The target is methyltransferase type 11 from Bacteroidota.

Target sequence: MIKVFKTNVNHPTDSDYLLEKVLMEKYPGFKINFDLEDCDNILRMEGSDFSTNDVVVLLDSCGFLCEELE

Starting minibinder: SLQAEIEEKQRDIEKFSRIFVPYTRLLAAVLAQGAGSPRNQAEIVRFQRRIIMSADIVIELHEDIRALRAEIAQQ

Every structure and binding outcome here is a computer prediction, not a laboratory measurement.

The first mutant, I19M, looks like a better binder than the starting design in the predictions. On the binder's first helix, Ile19 rests against the target's Glu70, whereas methionine only grazes it. A longer, more flexible side chain may settle more easily beside this end of the target chain, but the contacts don't explain the gain. I19M is kept and becomes the running best.

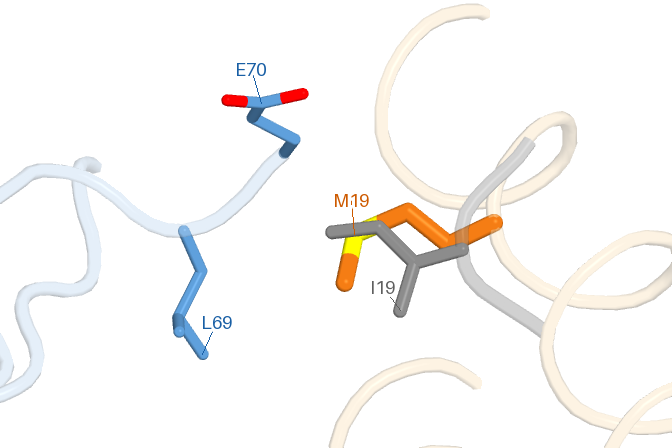
I19M beside target Leu69 and Glu70, with the old side chain in gray, the new one in orange and target residues in blue. These views use one predicted model apiece and draw its polar contacts as dashes; the text goes by what most predictions agree on, which may be fewer bonds.

With F20H included, the binder is expected to track the running best closely. Neither phenylalanine nor histidine makes lasting contact with the target from this spot on the first helix. The neighboring Met19 does settle against the target's Leu69, but with no clear benefit, so Phe20 stays.

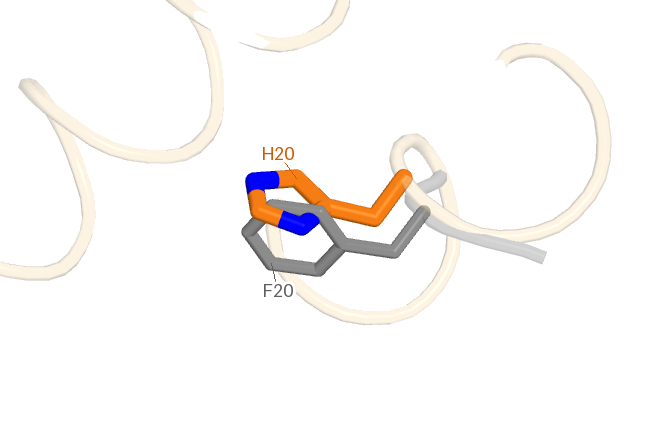
F20H, with no target residue near enough to draw.

L61Y yields a binder predicted to grip the target far less firmly than the running best. Leu61, on the second helix, leans against Ile2 on a target strand, pairing two hydrophobic side chains. Tyrosine's larger ring and polar hydroxyl may fit this spot poorly, though the mutant has no reliable bound structure to check that against. The swap is dropped.

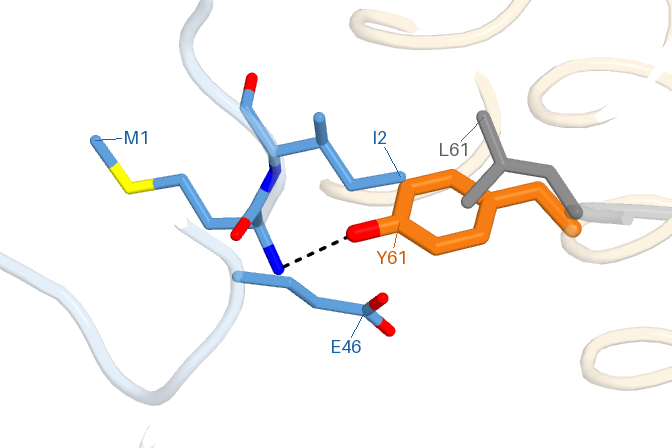
L61Y with target Met1, Ile2 and Glu46.

The modelled grip of the M53L mutant neither tightens nor loosens. Met53, on the second helix, sits against the target's Val4, while leucine brushes lightly past target Val4, Ile42 and Leu69. Either nonpolar side chain seems acceptable over this greasy patch, and the binder keeps its methionine.

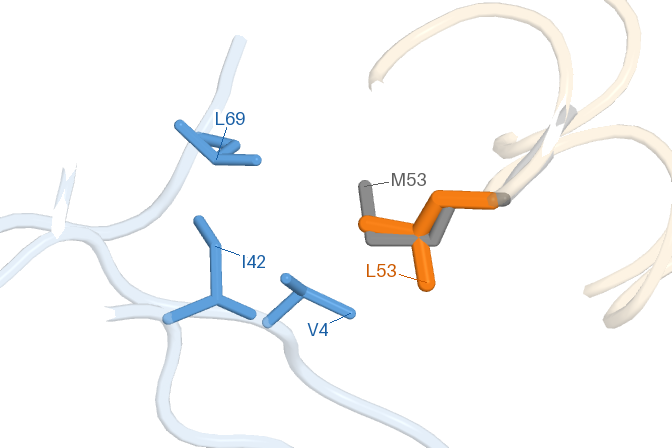
M53L among target Val4, Ile42 and Leu69.

The R39K mutant is computed to be neither a better nor a worse binder than the running best. This swap on the second helix preserves a positive charge, and neither side chain holds on to the target, which probably explains the tie. Arg39 remains.

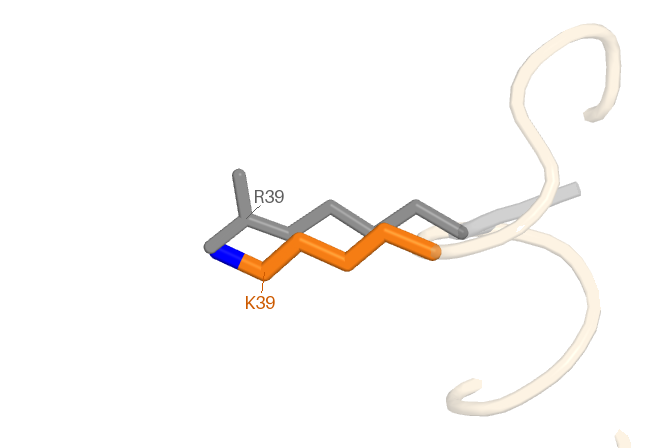
R39K, with no target residue within drawing range.

As long as it carries R46N, the binder is predicted to underperform the running best by a wide margin. Arg46 reaches from the second helix to an acidic target loop, lying against Cys39 and forming a salt bridge with Asp40, although it also comes near the target's positive Lys6. Asparagine is short and neutral, so it cannot replace that bridge. This is a plausible cause, but the mutant's placement on the target is uncertain. Arg46 is retained.

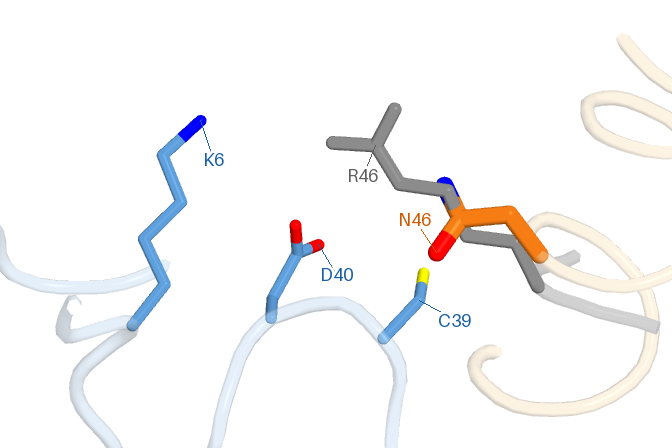
R46N with target Lys6, Cys39 and Asp40.

F16Y gives a binder whose computed hold is much weaker than that of the running best. Phe16, on the first helix, covers the target's Ile2 and Val4. Tyrosine adds only a hydroxyl, but burying a polar group among hydrophobic side chains is costly unless it finds a hydrogen-bond partner. With no dependable structure for this complex, that explanation is an inference. The swap is discarded.

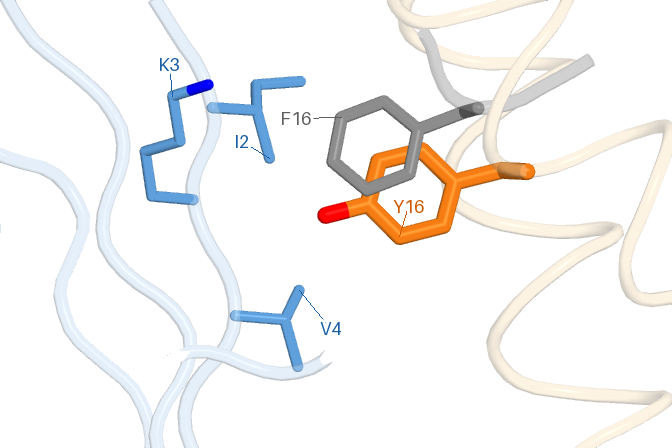
F16Y beside target Ile2, Lys3 and Val4.

The predicted grip of the R50H mutant loosens sharply. From the second helix, Arg50 forms salt bridges with the target's Asp38 and Asp40 and lies along its Asp40, Ile42 and Leu69. Histidine manages only a hydrogen bond to Asp40. Being shorter and mostly uncharged, it probably lacks both the reach and the attraction that suit arginine to this loop. Arg50 stays.

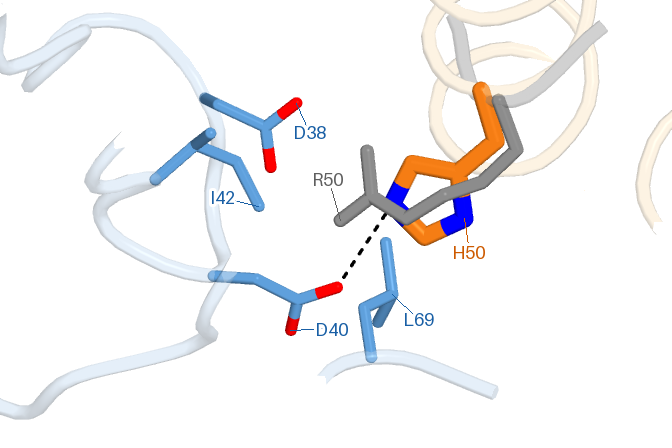
R50H with target Asp38, Asp40, Ile42 and Leu69.

In the predictions, the F16Q mutant looks like a far worse binder than the running best. Glutamine puts a polar amide where the binder's ring covered target Ile2 and Val4, and no trustworthy bound arrangement emerges. Together with the tyrosine result, this suggests that the patch prefers a wholly nonpolar partner. Phe16 is kept.

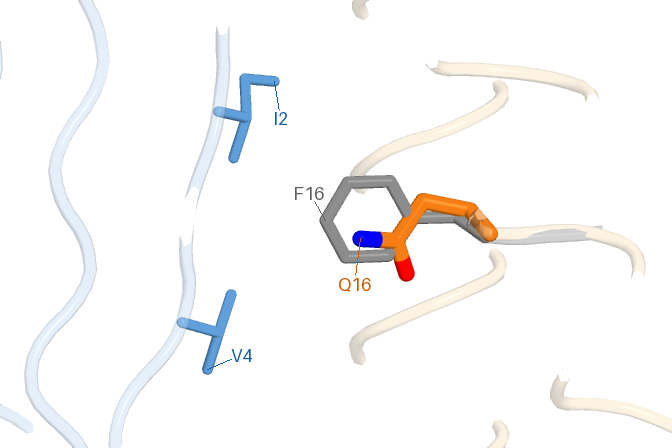
F16Q, laid onto the earlier design's pose, with target Ile2 and Val4.

With A55G in place, the binder is expected to keep pace with the running best. Position 55, on the second helix, has no persistent target contact before or after. Glycine tends to destabilize helices, but no clear cost shows up here. Nor does a gain, so alanine remains.

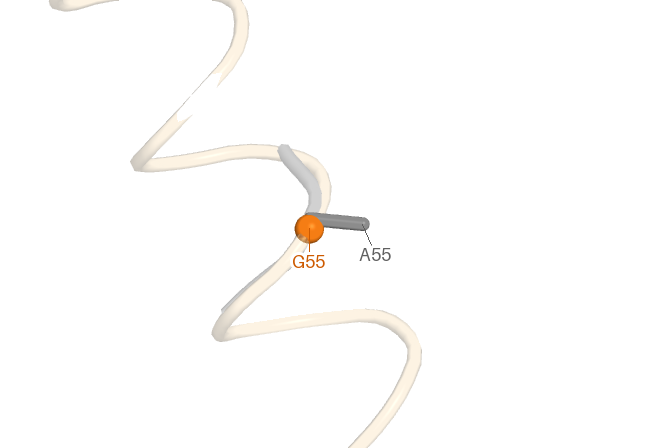
A55G, with no target residue close enough to show.

L61K yields a binder modelled to hold the target far less firmly than the running best. Lysine gives up leucine's contact with target Ile2 and gains a salt bridge to target Glu46, while also approaching the target's positive Arg44. The first helix is affected too: binder Asp12 and Lys15 lose their hydrogen bonds to the Ile2 backbone, and binder Glu8 leaves target Met1. Asp12 now rests against Ile2, close to the like charge of Glu46. The new salt bridge apparently cannot pay for this disruption, and Leu61 stays.

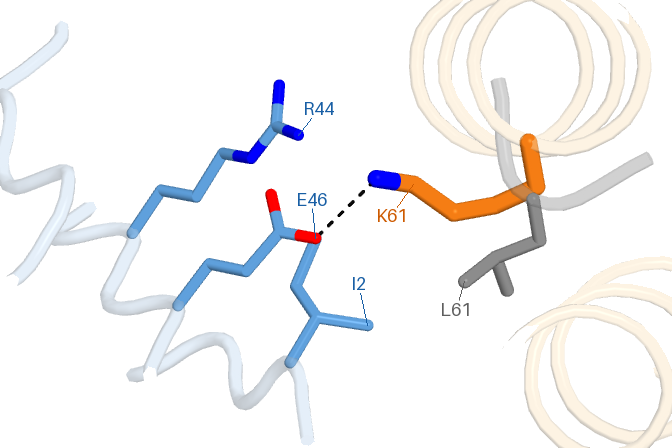
L61K with target Ile2, Arg44 and Glu46.

The computed grip of the L2N mutant is essentially unchanged. The binder's Leu2 sits at the start of the first helix, and neither it nor asparagine engages the target. Trading a greasy side chain for a polar one seems to matter little there, and the swap is not carried forward.

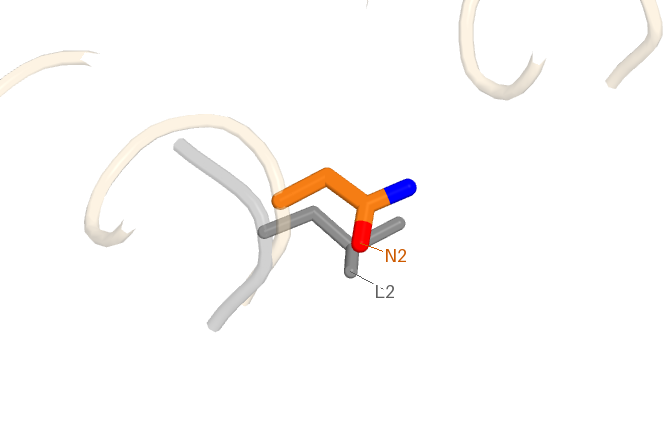
L2N, with no target residue near enough to appear.

The P22K mutant looks like a far better binder than the running best, according to the predictions. Pro22, in the first helix, has no stable contact with the target, whereas lysine hydrogen-bonds to the backbone of target Glu70. Elsewhere, binder Met19 settles onto target Leu69, and binder Arg46 is no longer close to target Lys6.

Proline lacks the backbone NH that a helix uses for hydrogen bonding, so removing it may help as well. This swap cannot separate that effect from the new bond. The Met19 contact is unlikely to be the whole story, since it also appears with F20H. P22K joins I19M in the running best.

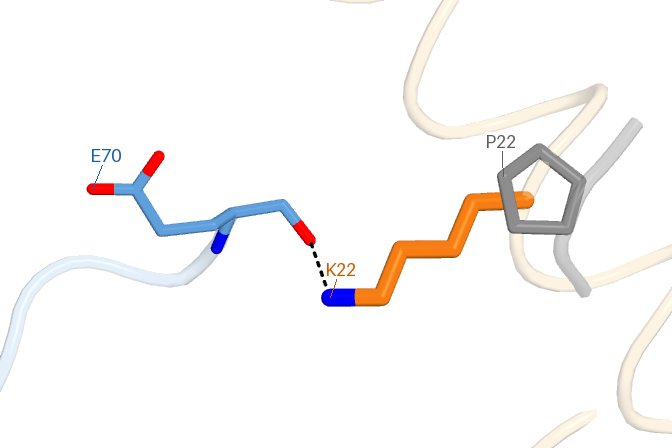
P22K beside target Glu70.

As long as K15F is included, the binder is predicted to fall far behind the new running best. Lys15, on the first helix, hydrogen-bonds to the backbone of target Ile2 and forms a salt bridge with target Glu68, despite the target's Lys3 nearby. Phenylalanine can do neither and only skims Glu68 and Leu69. Binder Tyr23 picks up a hydrogen bond to the target's Glu70 backbone, seemingly too little to compensate. Lys15 is retained.

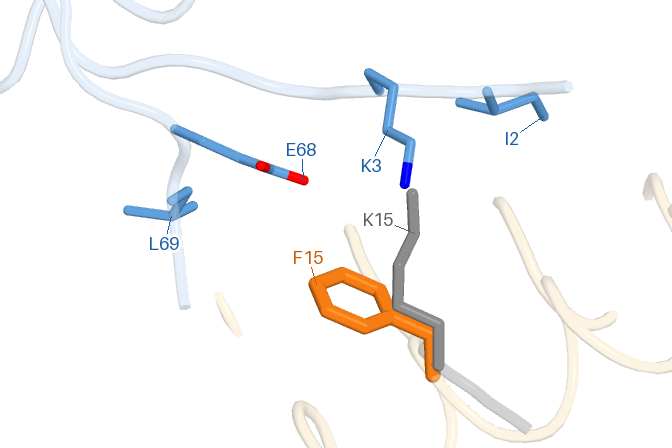
K15F with target Ile2, Lys3, Glu68 and Leu69.

R39Q produces a binder expected to grip about as firmly as the running best. Like arginine and lysine, glutamine at binder position 39 finds no steady partner on the target, so the charge here appears dispensable. Binder Glu8 gains a hydrogen bond to the backbone of target Met1 without a clear payoff, and the swap is left out.

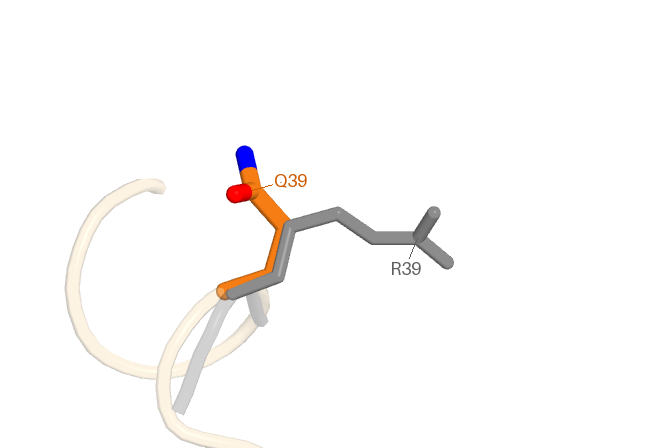
R39Q, with no target residue in drawing range.

The modelled grip of the R46M mutant loosens greatly. In the running best, Arg46 lies against target Cys39 and Asp40 and pairs its charge with Asp40. Methionine preserves only the Cys39 contact, which suggests that a long side chain is not enough without the positive charge. The swap is dropped.

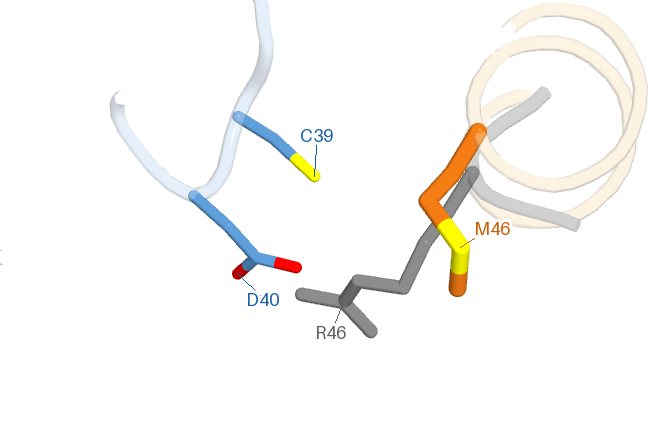
R46M beside target Cys39 and Asp40.

The R46V mutant is predicted to be a worse binder than the running best. Valine hardly reaches target Cys39 and loses the salt bridge to Asp40. Binder Glu8 and Tyr23 gain hydrogen bonds to the backbones of target Met1 and Glu70, respectively, which may be why the loss is smaller than with asparagine or methionine. All of these replacements remove the charge and all lose ground, so Arg46 stays.

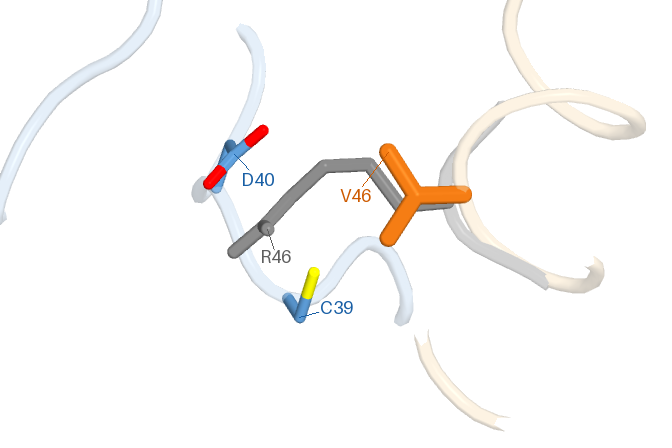
R46V beside target Cys39 and Asp40.

The best design overall carries I19M and P22K. It is predicted to bind far better than the starting design, and its interface is modelled with confidence.

Final sequence: SLQAEIEEKQRDIEKFSRMFVKYTRLLAAVLAQGAGSPRNQAEIVRFQRRIIMSADIVIELHEDIRALRAEIAQQ

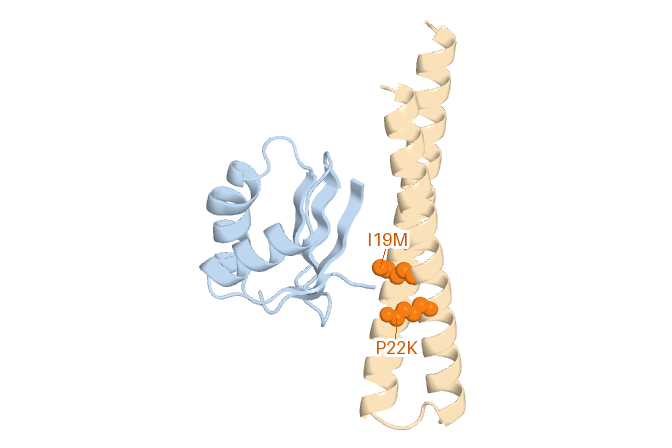
The whole final complex, with the target in pale blue, the binder in pale orange and the changed side chains, Met19 and Lys22, as orange spheres.

The predictions favor a binder that covers the target's Ile2 and Val4 with well-fitting nonpolar side chains, here Phe16, Met53, Ile57 and Leu61. Leucine serves about as well at binder position 53, but tyrosine or glutamine at 16 and tyrosine or lysine at 61 are swaps to avoid.

Around that patch, they favor long, positive side chains facing the target's acidic residues. Binder Arg46 and Arg50 meet the loop carrying Asp38 and Asp40, while binder Lys15 reaches target Glu68 and the Ile2 backbone. Every replacement tried at these positions weakens predicted binding. Binder Arg49 also bridges to target Asp35 and Asp38, and binder Glu60 to target Arg44, though no swap tests their importance.

At the end of the target chain, the predictions favor methionine at binder position 19, against Leu69, and especially lysine in place of proline at 22, within reach of the Glu70 backbone. The swaps tried at binder positions 2, 20, 39 and 55, which lack lasting target contacts, make little predicted difference.